The target was SigW, an RNA polymerase sigma factor from Oscillospiraceae; sigma factors direct the polymerase to its promoters. The binder was a 77-residue, mostly helical miniprotein. No laboratory measurements went into this page: the structures and the binding outcomes alike are computational predictions.

The site lies across several target helices and the loops between them. Its greasy part includes the target's Phe112, Leu115, Leu130, Phe134, Leu165, Ile166 and Met169. Around it lie charged residues such as Lys35, Lys78, Glu108, Arg133, Glu137 and Arg162, a loop around Pro103 to Pro106, and the tail from Tyr174 to Cys176. In the starting model, binder helices 3 and 4 covered most of the greasy part, with Phe71, Val72, Phe75 and Phe76 of helix 4 in its middle. Each variant below was compared with the reference, the best design at that point.

Target sequence: MLPVYFAMLDEDSDRELFALVYQQFYNKMNRVARKILPSQTQAEDAVHDAFLKIIQHFDDLKAIPEERRIYWVVAVTKNAALDLLRKERWDLPMDEEVEKQMPAAPAEDGGFRALVEIIRRMPETYRRVLELRFLTEWSHAEIARELHITEGAVKTRVARGRQLLIEAMRKEGYACE
Starting binder, the first reference: DDDDDDDEEERESALAFAERVDRLGETPEVEKFYRFILESNEPFTPSQVFIYLSRLAAKNKKALSKVIYAFVEFFFD

In silico complex, binder last:
Amino acid sequence: MLPVYFAMLDEDSDRELFALVYQQFYNKMNRVARKILPSQTQAEDAVHDAFLKIIQHFDDLKAIPEERRIYWVVAVTKNAALDLLRKERWDLPMDEEVEKQMPAAPAEDGGFRALVEIIRRMPETYRRVLELRFLTEWSHAEIARELHITEGAVKTRVARGRQLLIEAMRKEGYACE
Amino acid sequence: DDDDDDDEEERESALAFAERVDRLGETPEVEKFYRFILESNEPFTPSQVFIYLSRLAAKNKKALSKVIYAFVEFFFD
């Protein structure tokens, strides 16, 4: 796989950085994709699509501080998995009656995109934990290890962040009357 | 061992979220999707359910708001 990706990069320094990114994030990306996609084969396809997008925007990756790359890489991976799920989920064996009743999927995931954008506008303390929780679906303990904070701090920030998120959703016109 | 427990917990979480959205009412497509999950042994995750329900509600801002609120209350609890 790396030789295919290396052929798409122009400079040896970019190939070296990409190899480090690949080693650092491959397993994390596969876990993220498996939370969305029902098979390992589909997850591998989504991870491949995510790496192609990373290569296409490699200058953007290089501009991101190393400690913040996980948010971008995981978001690219989740979007690739969602795109694949949209295309292939309609062919999955479902009850024929359910399939006939389901409307055509929109070109983009309005609910997912809307929530990500609202979370990204929140104060950084809460944005860090909510964004990572939403994108990776990691446990509070796993998030705590990644962010180098206590699990108790994660729980507290998620609880307060949830309330702030609900208020922000109302400002964006997502009101439950 | 642990993998099997994770799948069961994911399915139970997905069912609980779908049930909450179904209780918000008046969307036959959401009700049919909830019954499909309930009757299926497929290992749906809460994210998969959220994606499907939000796509079903995408053209109705009021319905989409209900799906997003239910997910936020469920997922970040």

The first variant combined two loop mutations, Pro43 to Tyr and Thr45 to Ser, and its predicted affinity was about level with the reference, which stayed in place. Neither residue at 43 had a steady target contact. Thr45 had hydrogen-bonded to the backbone of the target's Lys35, and Ser45 kept that bond, probably because it also carries a hydroxyl.

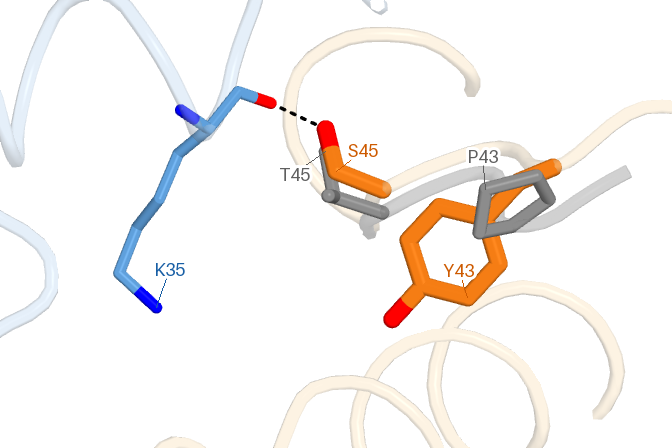
Binder mutations Thr45 to Ser and Pro43 to Tyr near the target's Lys35, with old side chains in gray, new ones in orange and target residues in blue. Throughout, dashed lines are the polar contacts of just the one model drawn; the text counts only contacts that most of the models share.

Next, Pro43 to Tyr was paired with Ser47 to Leu, at the start of helix 3. Predicted binding was weaker, and the reference was kept. Ser47 had hydrogen-bonded to the target's Glu137; Leu47 lay against Phe112 and Leu135 instead. Tyr43 still touched nothing steadily, and the salt bridge from binder Glu10 to target Lys35 was lost. The leucine may not have repaid those lost polar contacts, but the pair leaves the cause open.

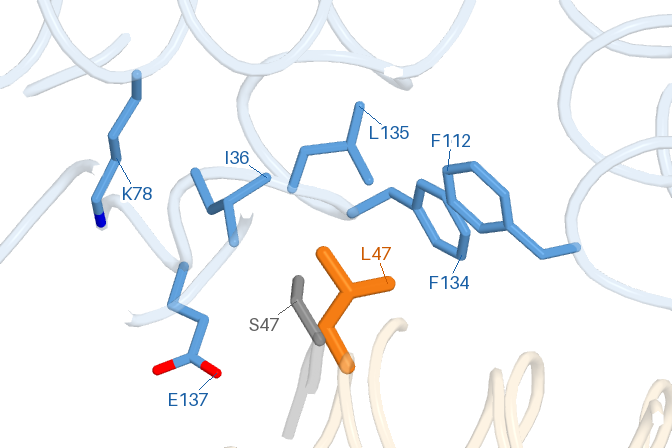
Binder mutation Ser47 to Leu, shown with the target's Ile36, Lys78, Phe112, Phe134, Leu135 and Glu137.

Another variant carried Ala14 to Arg on helix 1, Pro43 to Tyr in the loop and Glu73 to Asn on helix 4. It ranked lower than the reference and was not carried forward. Positions 14 and 43 made no steady contact before or after. Both Glu73 and Asn73 only grazed the target's Arg162 and Ile166, but asparagine has no negative charge to offer the arginine, a possible part of the loss. Contacts made by Glu10, Phe50 and Arg55 also disappeared.

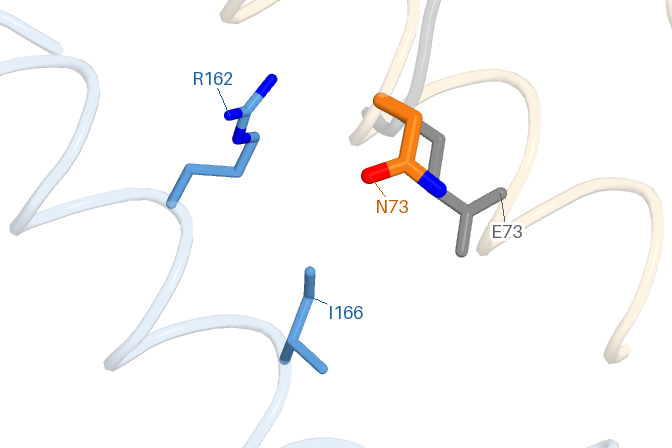
Binder mutation Glu73 to Asn, beside the target's Arg162 and Ile166.

Ser47 to Leu was then combined with Ile68 to Met, in the middle of helix 4. This variant came out ahead in the prediction and became the reference. Leu47 now rested on the target's Phe112 and Phe134 in place of the serine's bond to Glu137. Met68 kept the isoleucine's contacts with Gly111, Met169 and Tyr174 and added Leu115. The extra nonpolar contact probably helped, though the two mutations cannot be separated.

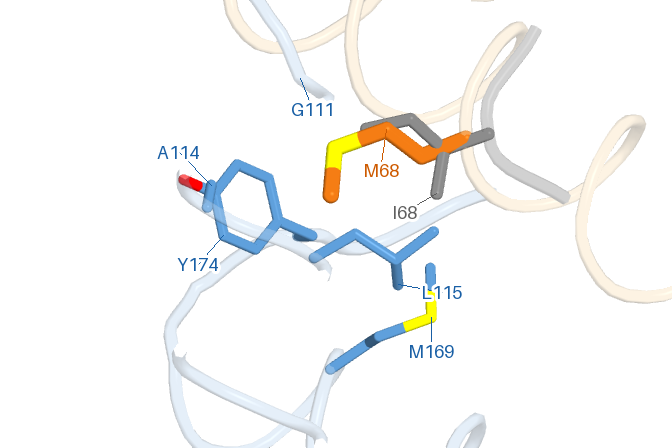
Binder mutation Ile68 to Met, among the target's Gly111, Ala114, Leu115, Met169 and Tyr174.

Thr45 to Ser with Ser65 to Thr, the latter on helix 4, left predicted affinity about the same, so the reference stood. Ser45 had a lighter touch on the target's Lys35 than threonine, while Thr65 extended the contact with Tyr174 to Ala175 and Cys176. A small loss and a small gain may have cancelled out.

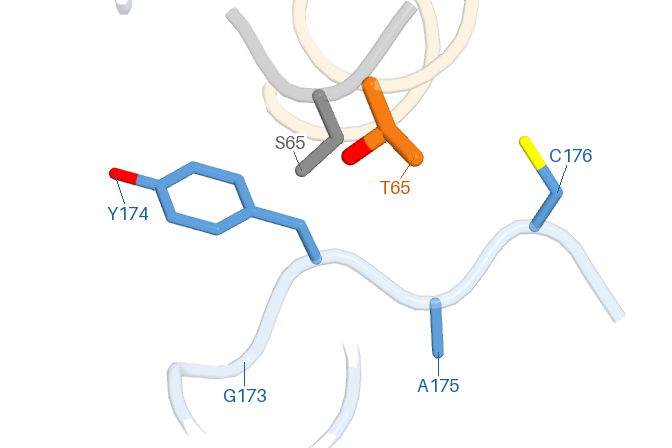
Binder mutation Ser65 to Thr, near the target's Gly173, Tyr174, Ala175 and Cys176.

Two helix 4 mutations came together next, Val72 to Gln and Phe75 to Trp. Predicted binding was far weaker, and the reference remained. Val72 had been held among the target's Leu115, Leu165, Ile166 and Met169, and Phe75 against Arg133, Phe134 and Glu137. The variant's model gave no reliable placement on the target, so its new contacts cannot be read. A polar glutamine suits that nonpolar surrounding poorly, which may be why, but the pair does not prove it.

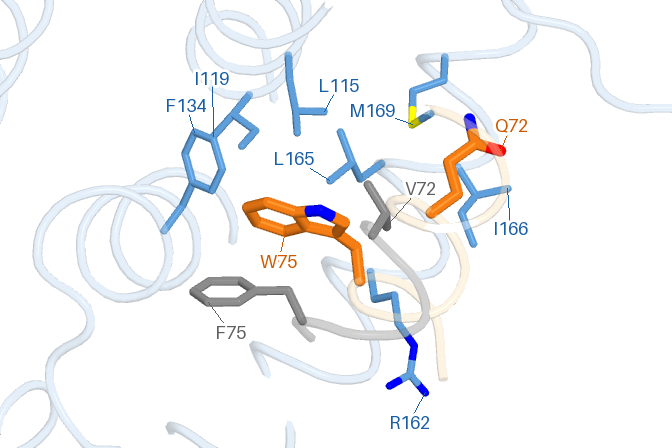
Binder mutations Phe75 to Trp and Val72 to Gln, laid onto the earlier pose with the target's Leu115, Ile119, Phe134, Arg162, Leu165, Ile166 and Met169.

With Glu29 to Arg on helix 2 and Leu47 to Tyr on helix 3, the variant came out behind in the prediction and was set aside. Position 29 had only a slight contact, with Pro103 before and Gln101 after. Tyr47 kept Phe112 and Phe134, reached Lys78 and Glu137, and gained hydrogen bonds to Lys78 and to the backbone of Phe134. The richer contacts do not explain the weaker result.

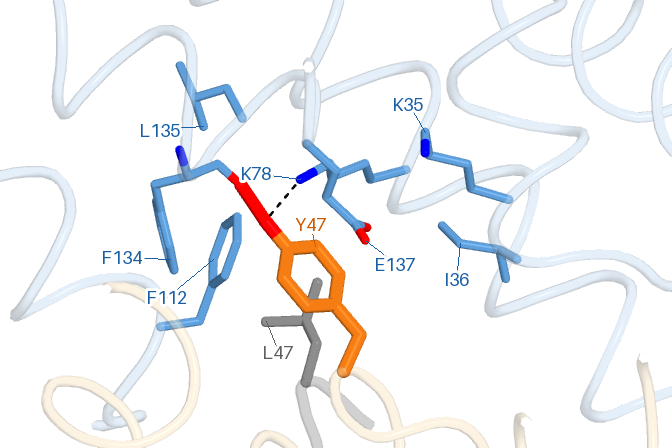
Binder mutation Leu47 to Tyr, with the target's Lys35, Ile36, Lys78, Phe112, Phe134, Leu135 and Glu137.

Ser40 to Asn on helix 2 and Phe75 to Tyr on helix 4 together ranked level with the reference, which was retained. Position 40 had no steady contact either way. Tyr75 held on to the target's Arg133 and Phe134 but lost Glu137. Keeping an aromatic ring there probably preserved most of the packing.

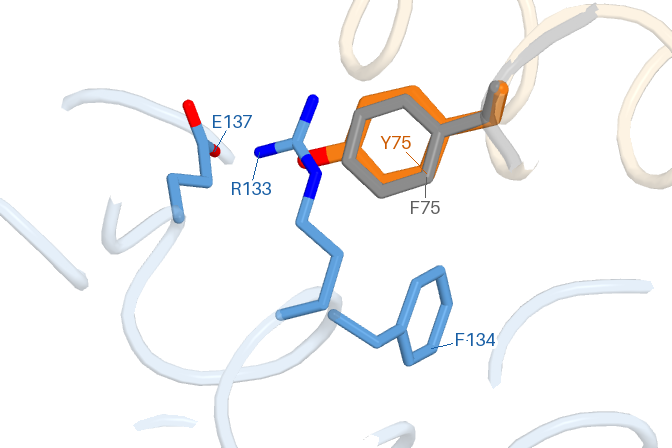
Binder mutation Phe75 to Tyr, facing the target's Arg133, Phe134 and Glu137.

A triple variant followed: Pro43 to Tyr, Arg55 to Lys on helix 3 and Asp77 to Ser at the chain's end. Its predicted affinity was higher, and it became the reference. Tyr43 now packed on the target's Leu85. Lys55 made lighter contact around Pro106 and Glu108 than the arginine had, and Ser77 gave up a salt bridge with Arg162. Elsewhere, binder Lys59 gained a salt bridge with Glu108. The new contacts may have outweighed the losses, but no single mutation can be credited.

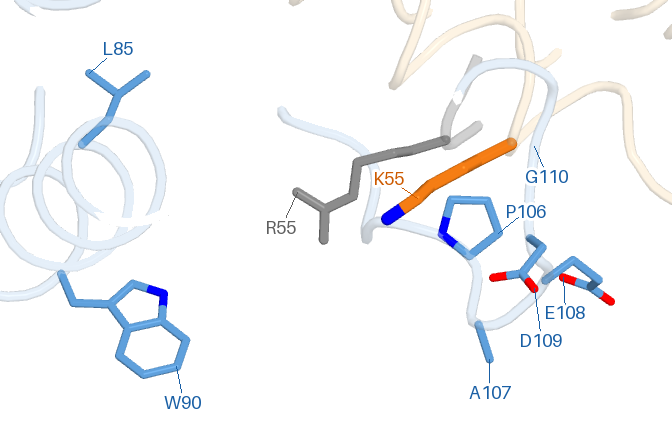
Binder mutation Arg55 to Lys, near the target's Leu85, Trp90, Pro106, Ala107, Glu108, Asp109 and Gly110.

Asp5 to Leu, in the leading loop, was tried with Phe76 to Leu on helix 4, and predicted binding was weaker; the reference did not change. Position 5 made no steady contact. Leu76 kept most of the phenylalanine's neighbors but lost the target's Leu165, and the residue's backbone hydrogen bond to Arg162 went too. The smaller side chain probably filled this nonpolar spot less well.

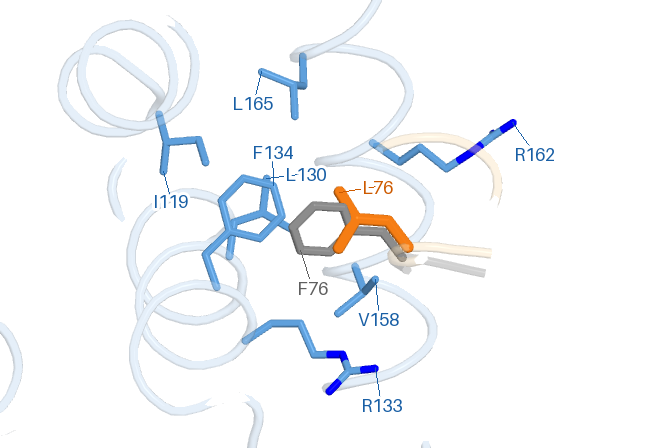
Binder mutation Phe76 to Leu, among the target's Ile119, Leu130, Arg133, Phe134, Val158, Arg162 and Leu165.

Leu47 to Arg and Glu73 to Asp ranked about even with the reference, which was kept. Arg47 gave up the target's Phe112 but formed a salt bridge with Glu137 and hydrogen bonds to the backbone of Phe134 and Leu135. Asp73 made a salt bridge with Arg162. The new charge pairing may have offset the lost nonpolar contact.

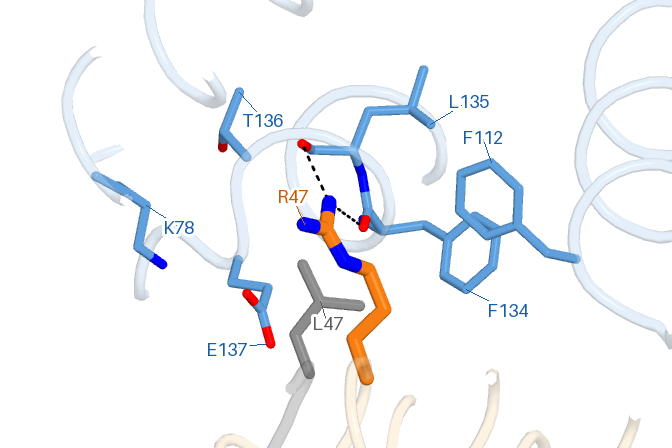
Binder mutation Leu47 to Arg, with the target's Lys78, Phe112, Phe134, Leu135, Thr136 and Glu137.

Glu9 to Asp on helix 1 was joined with Phe75 to Trp on helix 4. The variant ranked higher and became the reference. Position 9 touched nothing steadily. Trp75 stayed on the target's Arg133 and Glu137, gave up Phe134, and added a side-chain hydrogen bond to the backbone of Arg133. Binder Glu10 also gained a salt bridge with Lys78. The tryptophan's added hydrogen bond is a plausible contributor, not a proven one.

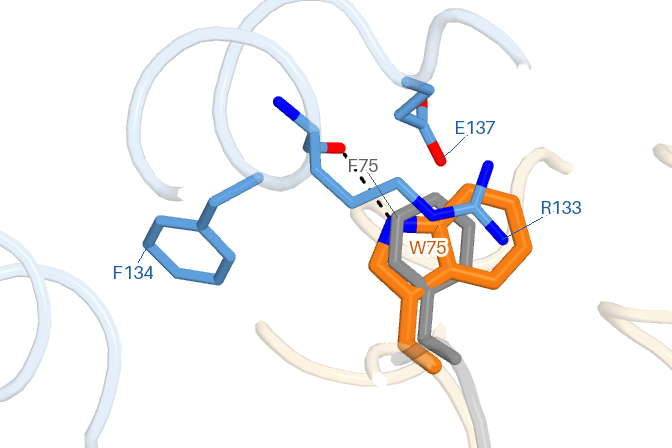
Binder mutation Phe75 to Trp, beside the target's Arg133, Phe134 and Glu137.

Asp6 to Glu on helix 1 and Phe36 to Tyr on helix 2 made no clear difference to predicted affinity, and the reference stayed. Glu6 came near the target's Glu142, a like charge. Tyr36 kept Met102 and Pro103 while exchanging Val98 for Gln101. The retained aromatic ring probably accounts for the small effect.

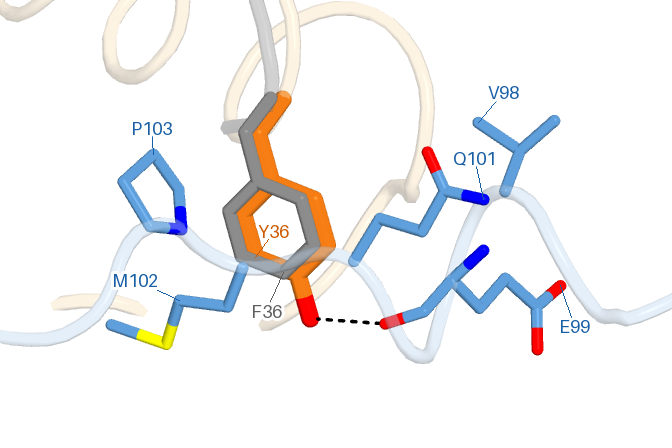
Binder mutation Phe36 to Tyr, near the target's Val98, Glu99, Gln101, Met102 and Pro103.

When Thr45 to Phe in the loop was combined with Lys61 to Leu on helix 4, the variant ranked lower, leaving the reference as it was. Thr45 had hydrogen-bonded to the target's Glu137; Phe45 instead spread over Ile36, Lys78, Leu82 and Glu137. Position 61 packed on Tyr174 in both versions. Glu10's salt bridge with Lys78 was lost as well, so the broader nonpolar contact may have come at the expense of polar ones.

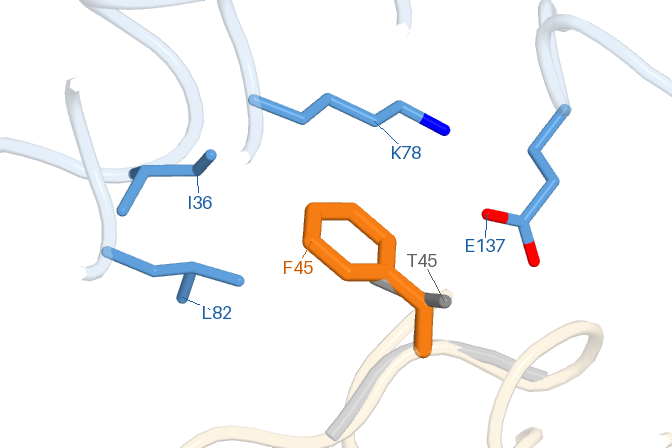
Binder mutation Thr45 to Phe, with the target's Ile36, Lys78, Leu82 and Glu137.

Two more helix 4 mutations, Leu64 to Ile and Glu73 to Trp, put the variant far behind in the prediction, and it was not adopted. Ile64 packed more fully on the target's Gly110, Gly111 and Tyr174, and Trp73 on Arg162 and Ile166. Yet Glu10 lost its salt bridge with Lys78, and Tyr52 its hydrogen bond to the backbone of Ala104. Those losses may matter, but they hardly account for so large a drop.

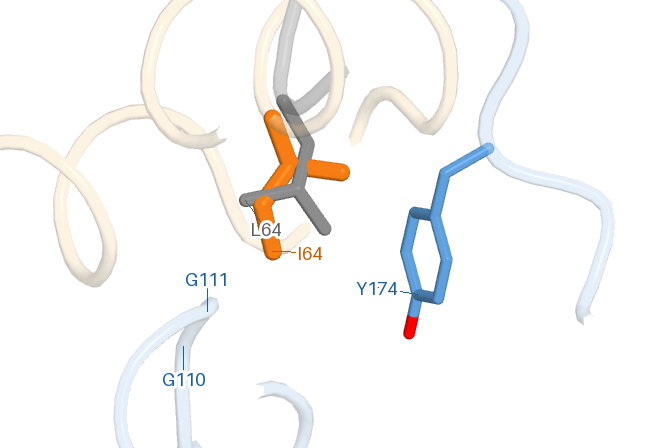
Binder mutation Leu64 to Ile, against the target's Gly110, Gly111 and Tyr174.

Lys59 to Glu, in the loop before helix 4, was paired with Tyr69 to Glu on that helix. Predicted affinity was far lower, and the reference held. Lys59 had formed a salt bridge with the target's Glu108; Glu59 made no steady contact. Tyr69 had packed on Ile166, Met169, Tyr174 and Cys176, while Glu69 kept only Ala175, and the whole pose shifted. Placing negative charge near an acidic residue and in a largely nonpolar pocket probably hurt, though the shares are unknown.

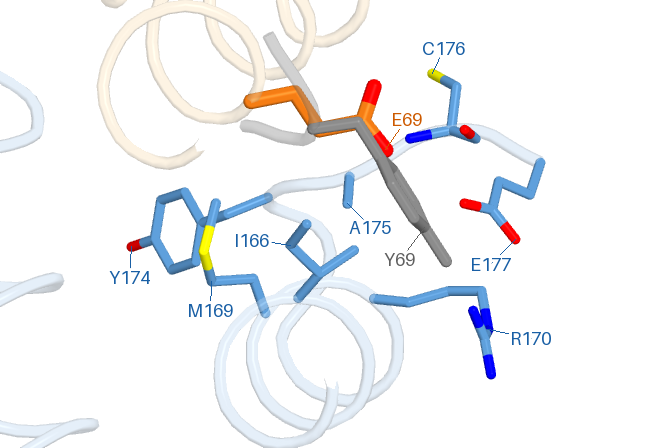
Binder mutation Tyr69 to Glu, near the target's Ile166, Met169, Arg170, Tyr174, Ala175, Cys176 and Glu177.

The best design overall was therefore the one carrying Glu9 to Asp, Pro43 to Tyr, Ser47 to Leu, Arg55 to Lys, Ile68 to Met, Phe75 to Trp and Asp77 to Ser. Its predicted binding was far stronger than the starting design's.

Final binder: DDDDDDDEDERESALAFAERVDRLGETPEVEKFYRFILESNEYFTPLQVFIYLSKLAAKNKKALSKVMYAFVEFWFS

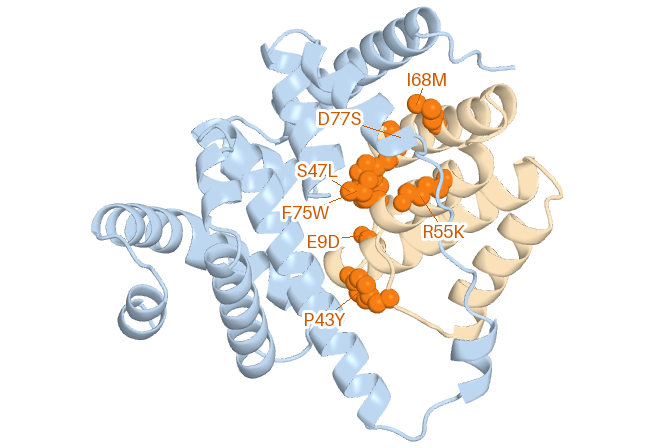
The whole final complex, with the target in pale blue, the binder in pale orange, and side chains that differ from the start as orange spheres.

For this target, the predictions favored a binder whose helix 4 presents a largely nonpolar, aromatic face. Val72 and Phe76 sat in the greasy center: glutamine at 72 and leucine at 76 each appeared in variants that fell behind. Position 75 accepted Phe, Tyr or Trp, with Trp in both a much weaker pair and a stronger one, so its partner mattered. Tyr69 suited the pocket by Met169 and Tyr174, where a negative charge is best avoided. Met68 was tried only in a successful pair.

Around that core, the lessons are softer. Position 47 took Leu or Arg, and more contacts from Tyr did not help. A small hydroxyl residue served at 45, and an aromatic ring at 36. Tyr43 appeared in level, weaker and stronger variants, so its value depended on context. An acidic residue at 73, facing Arg162, and a positive one at 59, facing Glu108, looked the safer choices. Nearly all of these mutations were tested in combination, so each lesson is a lead to test singly, not a settled rule.